The nanobody covered a mostly helical surface of a tetratricopeptide repeat protein from Bacteroides stercoris, where isoleucine, valine and tyrosine side chains formed a greasy patch bordered by charged and polar residues. Every structure here was computed, and every binding outcome was inferred from those models rather than measured.

Target sequence: MKWFILSFIGVLLWSCQGKTSSGTDGDEQVSVPDTVLAYKYKESGKKKSANGNQHGAIDDYTKAICFNPNYDTAYHNRGVVKAAIGDYNGAISDYNKAIEIIRKYVFRRTWI

Starting nanobody: QVQLQESGGGLEQPGGSLRLSCATSGVITSFSLIGWYRQAPGKQRELVATFILEDDTEYADFVEGRFTISRDNAKNTVYLQMNGLRPEDTAVYYCHAATGYDGDGEYQDYWGQGTQVTVSS

The two are predicted to dock like this:
Amino acid sequence: MKWFILSFIGVLLWSCQGKTSSGTDGDEQVSVPDTVLAYKYKESGKKKSANGNQHGAIDDYTKAICFNPNYDTAYHNRGVVKAAIGDYNGAISDYNKAIEIIRKYVFRRTWI
Amino acid sequence: QVQLQESGGGLEQPGGSLRLSCATSGVITSFSLIGWYRQAPGKQRELVATFILEDDTEYADFVEGRFTISRDNAKNTVYLQMNGLRPEDTAVYYCHAATGYDGDGEYQDYWGQGTQVTVSS
């Protein structure tokens, strides 16, 4: 049972927990507070984009989303960079996801 | 701690115009939401208009094209241009900002103290 995880050979280490989300072998990343790592990667991606490293920025935003799947600004920023390098379908998908997350929040605001 | 300060409310005639301003103490582009809600007497607070991230906007249906949200990022200020005012627009207008999921996985809301808009009947 545990050795089926060995199929991680050749798996991209940066894929979301889909590669490591089995959790059966106790992948050490799953025990860390995900939102802290997500923030670190989002900020790193922002710096890379500002320096013209667009593919590195996409990779970092992807890691941020992996650690926090509800990270609206990471989705949005990844979409902007994808558009800049001509990945328009990826950009639209990311932008729509960011808006979806935020719109749920907007329509729940009430205050009496 | 982010502080929001509204200004520009007042008394106006039907069909008139007002421009609301909201100065923020934070970097306005760091918010996932920055915009306006209103609360009329005896009613729940409701969305008027908001920016979603950088370029998207959301307007409530009752706005019917009469109000326009805008911002000046260098001044960390968001505006609401209100045209074609009606008596039913009478309410306290609140500036609102929210950060997205950062750190603790929860949205953090910030509200101003509100500015009164009164449209005579």
């Amino acid at each position: 049972m545990k050795w089926f995880i060995l199929s991680f050979i050749g798996v991209l280490l940066w894929s979301c927990q889909g590669k490591t989300s089995s959790g059966t072998d106790g992948d050490e990343q799953v025990s860390v507070p995900d939102t802290v790592l997500a923030y670190k990667y989002k900020e790193s991606g922002k710096k890379k984009s500002a320096n013209g490293n667009q593919h590195g920025a996409i990779d970092d935003y992807t890691k941020a989303i992996c650690f926090n799947p509800n990270y609206d600004t990471a989705y949005h920023n990844r979409g902007v960079v994808k558009a800049a390098i001509g990945d328009y379908n990826g950009a639209i998908s990311d932008y729509n996801k960011a808006i979806e997350i935020i719109r749920k929040y907007v329509f729940r605001r009430t205050w009496i | 701690q982010v502080q929001l300060q509204e200004s520009g409310g007042g008394l106006e005639q039907p069909g008139g115009s007002l421009r609301l301003s909201c100065a923020t103490s934070g970097v306005i582009t760091s918010f996932s939401l920055i915009g306006w809600y209103r609360q009329a007497p005896g009613k729940q607070r409701e969305l008027v208009a908001t920016f979603i991230l950088e370029d998207d906007t959301e307007y409530a249906d009752f706005v019917e094209g009469r109000f326009t949200i805008s911002r000046d990022n260098a001044k960390n200020t968001v505006y609401l241009q209100m045209n074609g005012l009606r008596p039913e627009d009478t309410a306290v207008y609140y500036c609102h900002a929210a950060t997205g999921y950062d750190g603790d996985g929860e949205y953090q809301d910030y509200w101003g103290q509100g500015t009164q808009v009164t449209v005579s009947s």

Residues are numbered sequentially along each chain, not by an antibody scheme. All three binding loops (CDR1, CDR2 and CDR3) met the target, as did some framework residues. Each design made a few swaps in the parent, the best nanobody so far, and these were carried forward only if the prediction improved.

## Design 1: Glu58 to Ser, Gly105 to Tyr

Glu58 in CDR2 had formed a salt bridge with target Arg103, while Gly105 in CDR3 grazed target Thr35. The predicted effect was negative, and the nanobody could no longer be placed reliably. Serine cannot supply the bridge's negative charge, a plausible cause, although the bulky tyrosine may also have interfered.

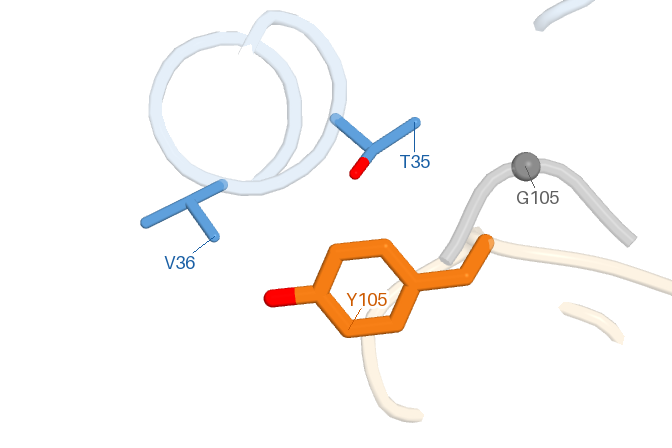
Gly105 to Tyr near target Thr35 and Val36, with the old residue gray, the new one orange and the target's residues blue. In every panel, a dashed line is a polar contact in that particular model; the text follows the consensus of the predictions, so the two can differ.

## Design 2: Leu53 to Asn, Asp104 to Glu

Leu53 in CDR2 had rested against target His76 and Ile102, and Asp104 in CDR3 only brushed target Thr35. This pair had a negative predicted effect, with no dependable binding arrangement. Asparagine is the likelier culprit, since burying a polar amide in place of leucine usually costs energy.

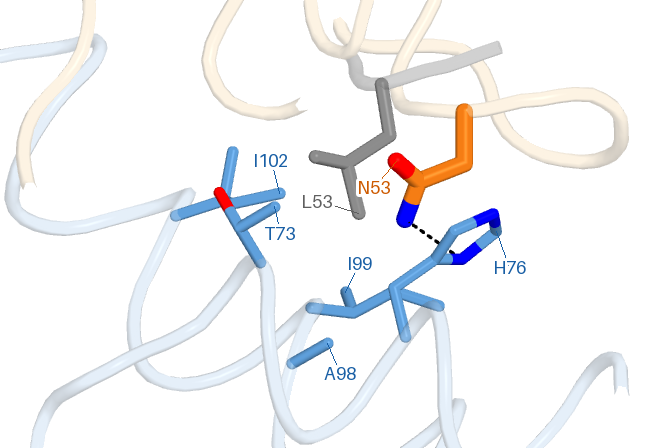
Leu53 to Asn beside target His76, Ile99 and Ile102.

## Design 3: Glu58 to Val, Gln108 to Val

Valines replaced the partner of target Arg103 and a CDR3 glutamine that skimmed target Tyr105. The predicted effect was negative, and the placement uncertain. Two different replacements of Glu58 had now accompanied setbacks, suggesting that its salt bridge mattered, though neither was tested alone.

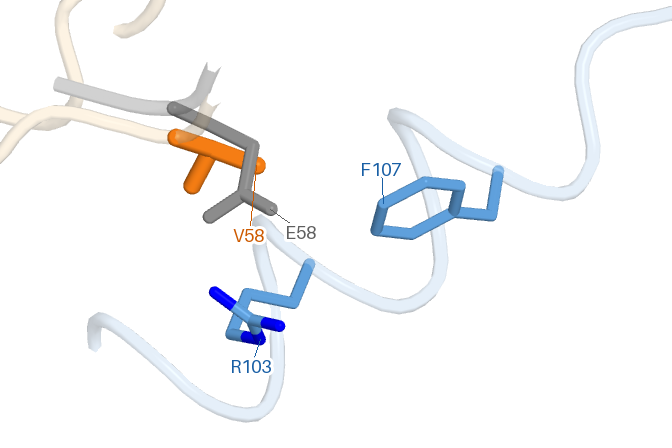
Glu58 to Val near target Arg103 and Phe107.

## Design 4: Thr50 to Ile, Ile52 to Phe

Both CDR2 residues had sat on the greasy patch, Thr50 against target Val106 and Ile52 against target Ile102. Enlarging them had a negative predicted effect and left no convincing complex. The new side chains were suitably hydrophobic, so shape, perhaps that of the rigid phenyl ring, may have been the problem.

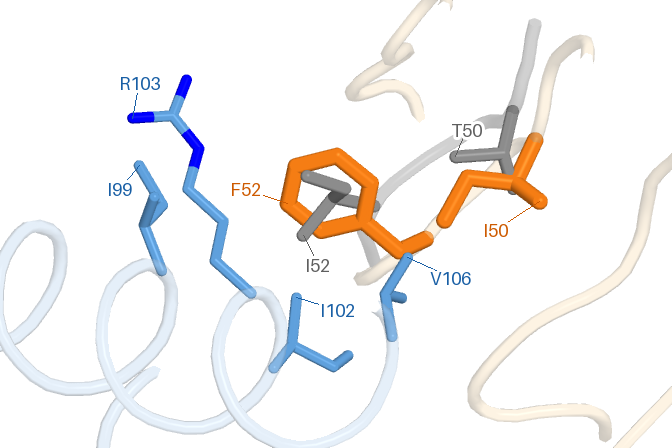
Ile52 to Phe and Thr50 to Ile facing target Ile99, Ile102, Arg103 and Val106.

## Design 5: Gly105 to Gln, Tyr107 to Ser, Asp109 to Leu

In CDR3, Gly105 had grazed target Thr35. Tyr107 had hydrogen-bonded to target Asp72 and leaned on target Tyr105, while Asp109 hydrogen-bonded to that tyrosine and paired with target Arg109. The predicted effect was neutral.

Gln105 stayed peripheral, Ser107 made no lasting contact, and Leu109 lay against target Tyr105. The nanobody shifted, bringing its Tyr37, Leu47 and His96 into contact with target Trp111, Phe107 and Tyr105, respectively, which may have offset the losses.

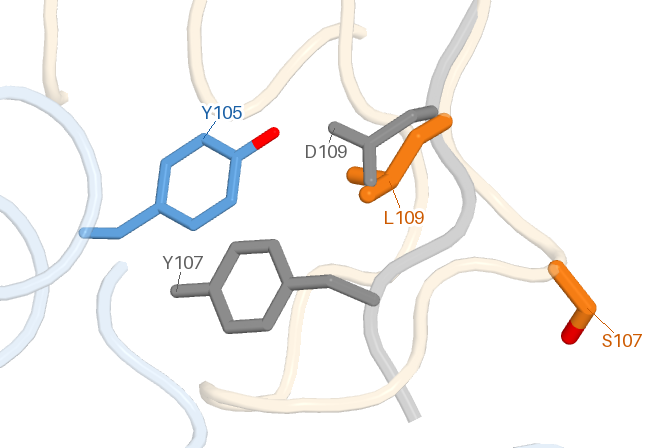
Asp109 to Leu and Tyr107 to Ser near target Tyr105, with the parent overlaid on the new pose.

## Design 6: Leu33 to Phe, Thr50 to Ser

Leu33 in CDR1 had nestled among target Ile102, Tyr105 and Val106, with Thr50 touching the same valine. Here the predicted effect was negative, and no trustworthy placement emerged. Phenylalanine may have crowded the patch, while serine gave up a methyl group that could help cover it.

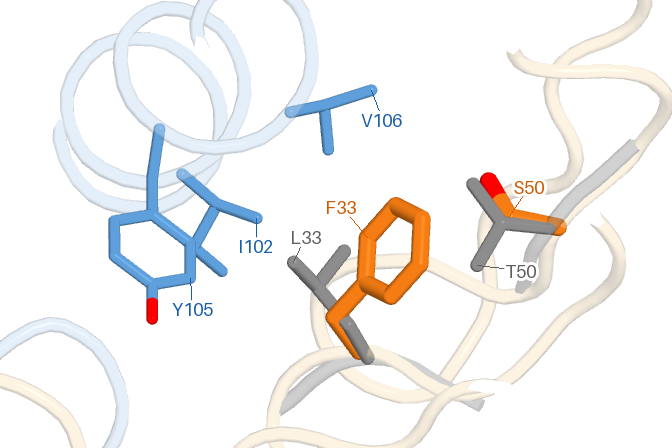
Leu33 to Phe and Thr50 to Ser, overlaid on the parent's pose beside target Ile102, Tyr105 and Val106.

## Design 7: Ser32 to Val, Tyr101 to Leu

Ser32 in CDR1 had hydrogen-bonded to target Asp72, and Tyr101 in CDR3 had rested on target Asn70. The predicted effect was strongly positive, and this design became the parent.

Val32 reached target Ile102, while Leu101 settled against target Tyr71 and made a backbone hydrogen bond to target Asp72. In CDR2, Glu54 gained a hydrogen bond to target His76, and Asp56 met target Ile99. Better hydrophobic packing probably helped, though neither swap can be credited alone.

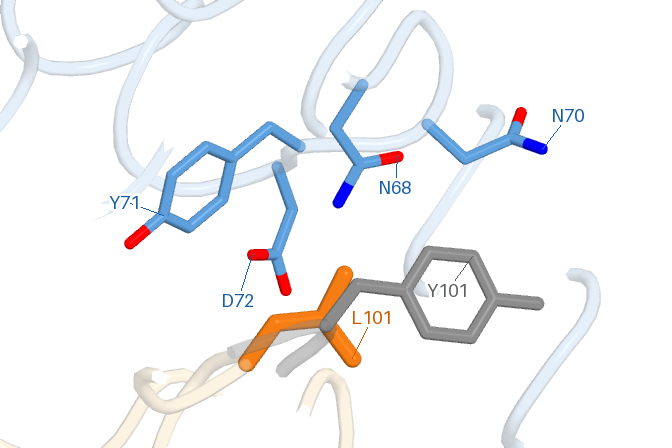
Tyr101 to Leu beside target Asn70, Tyr71 and Asp72.

## Design 8: Ile52 to Ala, Tyr107 to Ile

In the new parent, Ile52 touched target Ile99, Ile102 and Arg103, and Tyr107 still engaged target Asp72 and Tyr105. Replacing both had a strongly negative predicted effect, leaving the binding position unresolved. Alanine was probably too small to fill the space, and isoleucine lacks tyrosine's hydrogen-bonding hydroxyl.

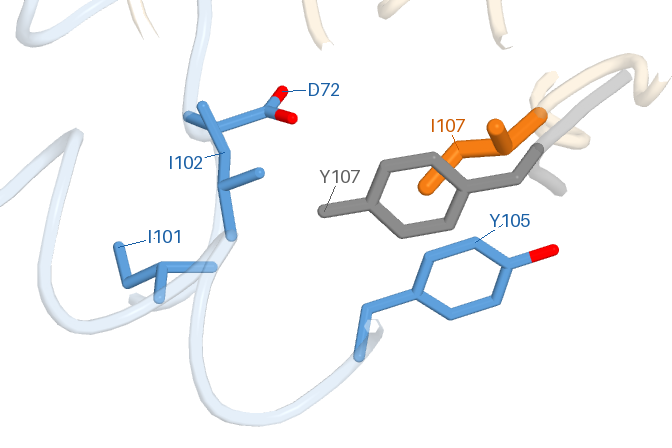
Tyr107 to Ile, overlaid on the parent's pose near target Asp72, Ile102 and Tyr105.

## Design 9: Gly103 to Arg, Tyr107 to His

Gly103 in CDR3 had only skimmed target Thr35, Val36 and Tyr39, whereas Tyr107 spanned target Asp72 and Tyr105. The predicted effect was positive, and both swaps were kept.

The nanobody's new Arg103 lay against target Tyr39 and made a backbone hydrogen bond to target Thr35. His107 preserved the hydrogen bond to target Asp72 and the contact with target Tyr105. The loop seemingly gained a foothold while keeping its old one.

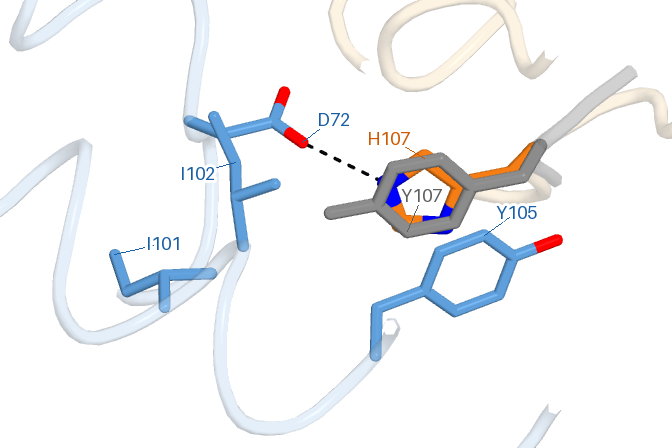
Tyr107 to His near target Asp72, Ile102 and Tyr105.

## Design 10: Leu33 to Phe, Asp102 to Asn

Leu33 had covered target Ile102, Tyr105 and Val106, while Asp102 in CDR3 brushed target Tyr39. The predicted effect came out negative. Both replacements kept those partners, but neighboring Val32 lost its contact with target Ile102. As in design 6, the larger ring may have fitted poorly, although the lost charge could also have mattered.

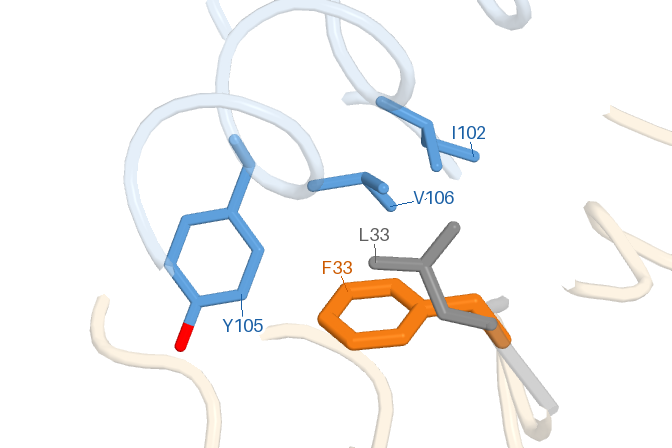
Leu33 to Phe against target Ile102, Tyr105 and Val106.

## Design 11: Leu101 to Phe, Asp104 to Ser, His107 to Trp

Leu101 had engaged target Tyr71 and Asp72, Asp104 had grazed target Thr35, and His107 had linked target Asp72 and Tyr105. Together, the swaps had a negative predicted effect.

Phe101 touched target Asn70, Tyr71 and Tyr105, Trp107 touched target Ile102 and Tyr105, and Ser104 remained marginal. However, the hydrogen bonds from both enlarged positions to target Asp72 vanished, as did Asp109's to target Tyr105. Extra aromatic packing apparently could not compensate.

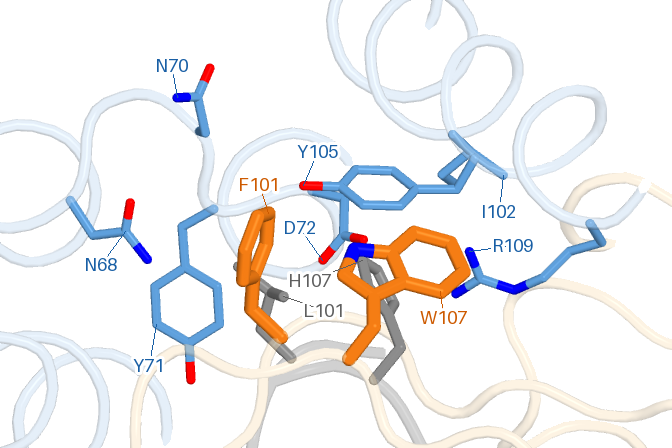
Leu101 to Phe and His107 to Trp among target Asn70, Tyr71, Asp72, Ile102 and Tyr105.

## Design 12: Ile52 to Tyr, Gly100 to Leu, His107 to Trp

Ile52 had sat against target Ile99, Ile102 and Arg103. In CDR3, Gly100 had skimmed target Asp72 and Thr73, and His107 had held target Asp72 and Tyr105. The predicted effect was strongly negative, with no credible complex to inspect. Enlarging all three plausibly overfilled the interface.

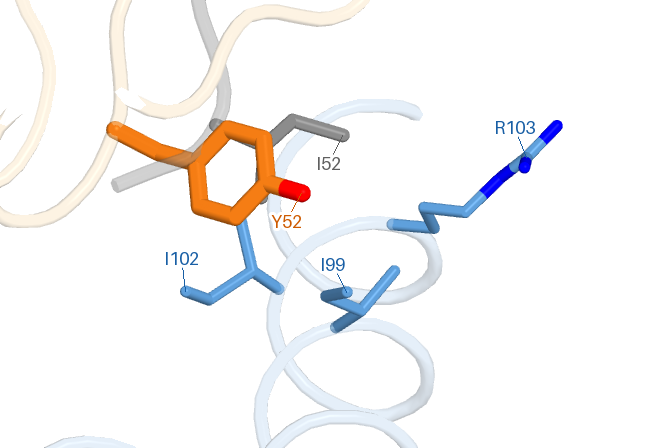
Ile52 to Tyr facing target Ile99, Ile102 and Arg103.

## Design 13: Thr99 to Arg, Asp104 to Thr

Thr99 in CDR3 had no consistent partner, and Asp104 scarcely reached target Thr35. The predicted effect was neutral, so the parent stayed. Neither replacement engaged more closely, although Leu101 gained a backbone hydrogen bond to target Tyr71. Both positions probably lay too far out to matter much.

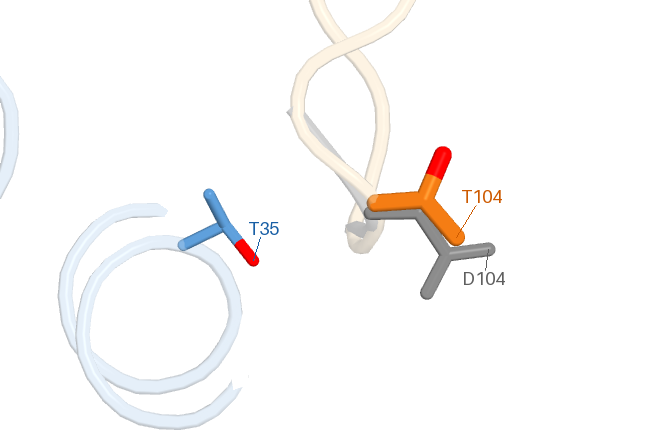
Asp104 to Thr near target Thr35.

## Design 14: Asp55 to Leu, Gly100 to Ser

Asp55 in CDR2 had made no lasting contact, and Gly100 had lightly touched target Asp72 and Thr73. A positive predicted effect made this the new parent.

Leu55 reached target His76, Tyr95 and Ile99, and Ser100 rested on target Thr73, though Val32 slipped off target Ile102. Leucine suits a surface of rings and hydrocarbon, so wider hydrophobic coverage is a likely explanation, with serine possibly contributing.

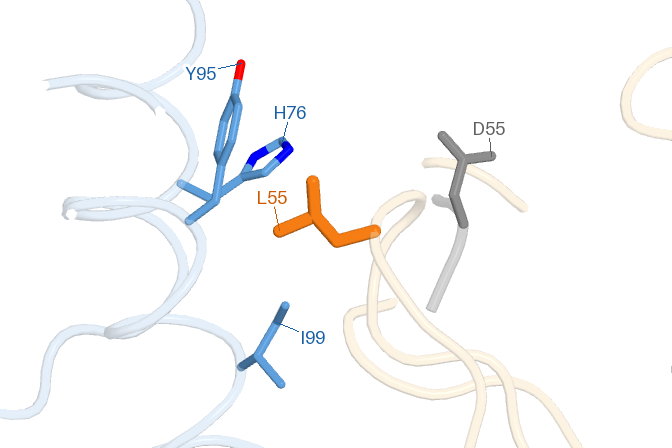
Asp55 to Leu beside target His76, Tyr95 and Ile99.

## Design 15: Glu58 to Asp, Ser100 to Asn

Glu58 had paired with target Arg103, and Ser100 had touched target Thr73. These swaps were neutral in predicted effect. Asp58 kept the salt bridge and Asn100 hydrogen-bonded to target Thr73, while Tyr37 and His96 lost contacts elsewhere on the nanobody. Alongside designs 1 and 3, this suggested that charge mattered more than length at position 58.

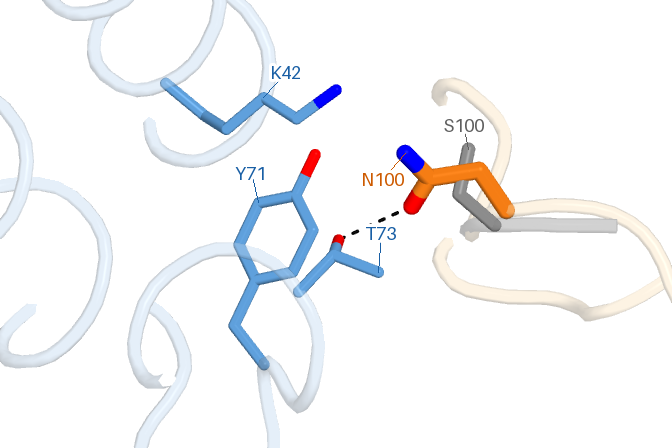
Ser100 to Asn near target Lys42, Tyr71 and Thr73.

## Design 16: Leu53 to Met, Ser100 to Thr

Leu53 had lain against target His76 and Ile102, and Ser100 against target Thr73. The predicted effect was again neutral. Both replacements kept those partners, although some framework contacts disappeared. Methionine, unlike the earlier asparagine, presumably preserved the greasy character that position 53 needed.

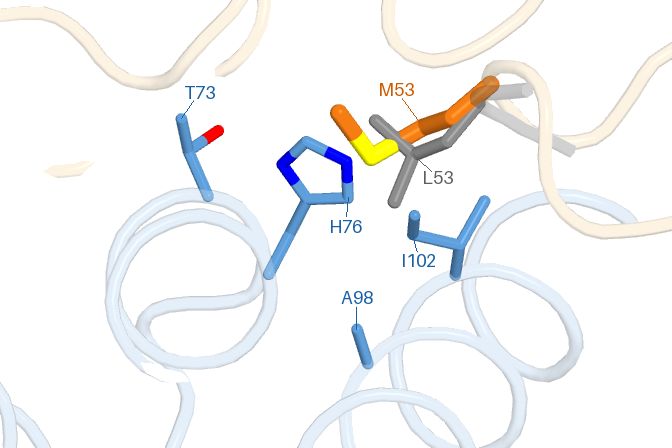
Leu53 to Met beside target His76 and Ile102.

## Design 17: Ser100 to Asn, Asp104 to Thr, His107 to Tyr

Ser100 had rested on target Thr73, Asp104 had brushed target Thr35, and His107 had joined target Asp72 and Tyr105. The combination had a negative predicted effect.

Asn100 and Tyr107 both hydrogen-bonded to target Asp72, Thr104 stayed peripheral, and Asp102 gained a salt bridge with target Lys42. Yet Leu53 and Leu55 left target His76, and Leu55 also left target Tyr95. Since the other swaps had appeared in neutral designs, the larger tyrosine may have unsettled CDR2's packing.

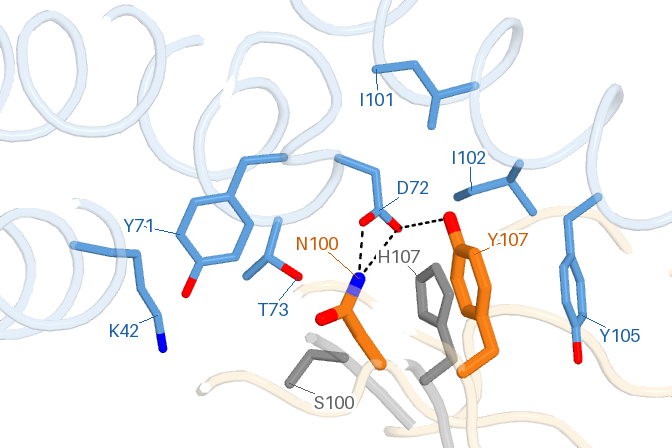
His107 to Tyr and Ser100 to Asn around target Asp72, Thr73 and Tyr105.

## Design 18: Thr50 to Leu, Glu54 to Asp, Asp56 to Ser

In this parent's CDR2, Thr50 only grazed target Val106 and Glu54 had no steady partner. Asp56 touched target Ile99 and formed a salt bridge with target Arg103. The predicted effect was positive, and all three swaps were carried forward.

Leu50 pressed against target Val106, and Asp54 hydrogen-bonded to target His76. These gains apparently outweighed both the salt bridge that Ser56 gave up and some lost framework contacts, perhaps because Glu58 still paired with target Arg103.

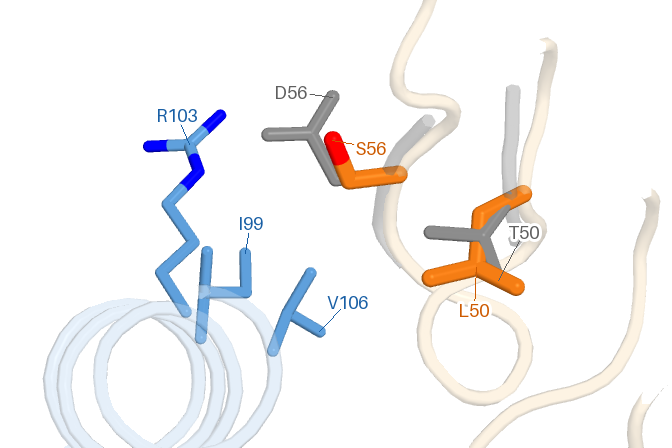
Asp56 to Ser and Thr50 to Leu near target Ile99, Arg103 and Val106.

## Design 19: Leu33 to Ile, His107 to Val

Leu33 had spanned target Ile102, Tyr105 and Val106, and His107 had engaged target Asp72 and Tyr105. The predicted effect was negative. Ile33 no longer reached target Ile102, and Val107 kept its contact with target Tyr105 but lost the hydrogen bond to target Asp72. Ser100 picked up a bond to that aspartate, seemingly not enough to compensate.

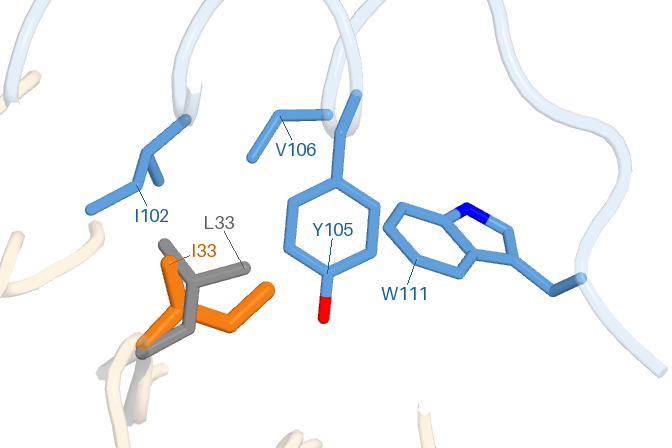
Leu33 to Ile beside target Ile102, Tyr105 and Val106.

## What the predictions favored

Design 18 was the best overall, with predicted binding far better than the starting nanobody's. It carried Val32, Leu50, Asp54, Leu55, Ser56, Ser100, Leu101, Arg103 and His107.

Final nanobody: QVQLQESGGGLEQPGGSLRLSCATSGVITSFVLIGWYRQAPGKQRELVALFILDLSTEYADFVEGRFTISRDNAKNTVYLQMNGLRPEDTAVYYCHAATSLDRDGEHQDYWGQGTQVTVSS

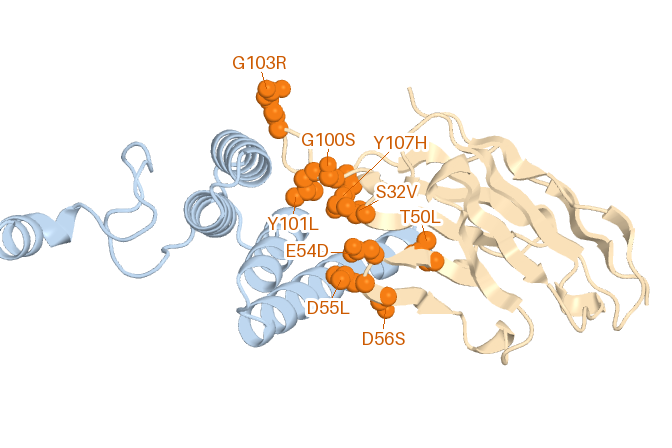
The final complex, with the target pale blue, the nanobody pale orange and side chains that differ from the start as orange spheres.

Because swaps always came in groups, preferences at single positions remain inferences. The predictions favored medium-sized aliphatic side chains over the target's greasy patch. Nanobody Leu33, Leu50 and Ile52 covered target Ile99, Ile102, Tyr105 and Val106, while Leu53 and Leu55 extended that cover toward target His76 and Tyr95. Leu101 did similar work on target Tyr71.

Around this core, they favored matched polar partners: an acid at nanobody position 58 for target Arg103, Asp54 for target His76, and a compact hydrogen-bonding ring, His107, for target Asp72. Nanobody Arg103 added a long side chain against target Tyr39, and Asp109 paired with target Arg109. Losing the polar contacts at nanobody positions 107 and 109 was tolerated once, when the whole binder shifted.

The predictions argued against aromatic bulk at nanobody positions 33, 52 and 101, alanine at 52, asparagine at 53, an uncharged residue at 58, and tryptophan or a branched hydrocarbon at 107. They favored leucine-sized coverage of the patch, with the polar bonds at its border kept in place.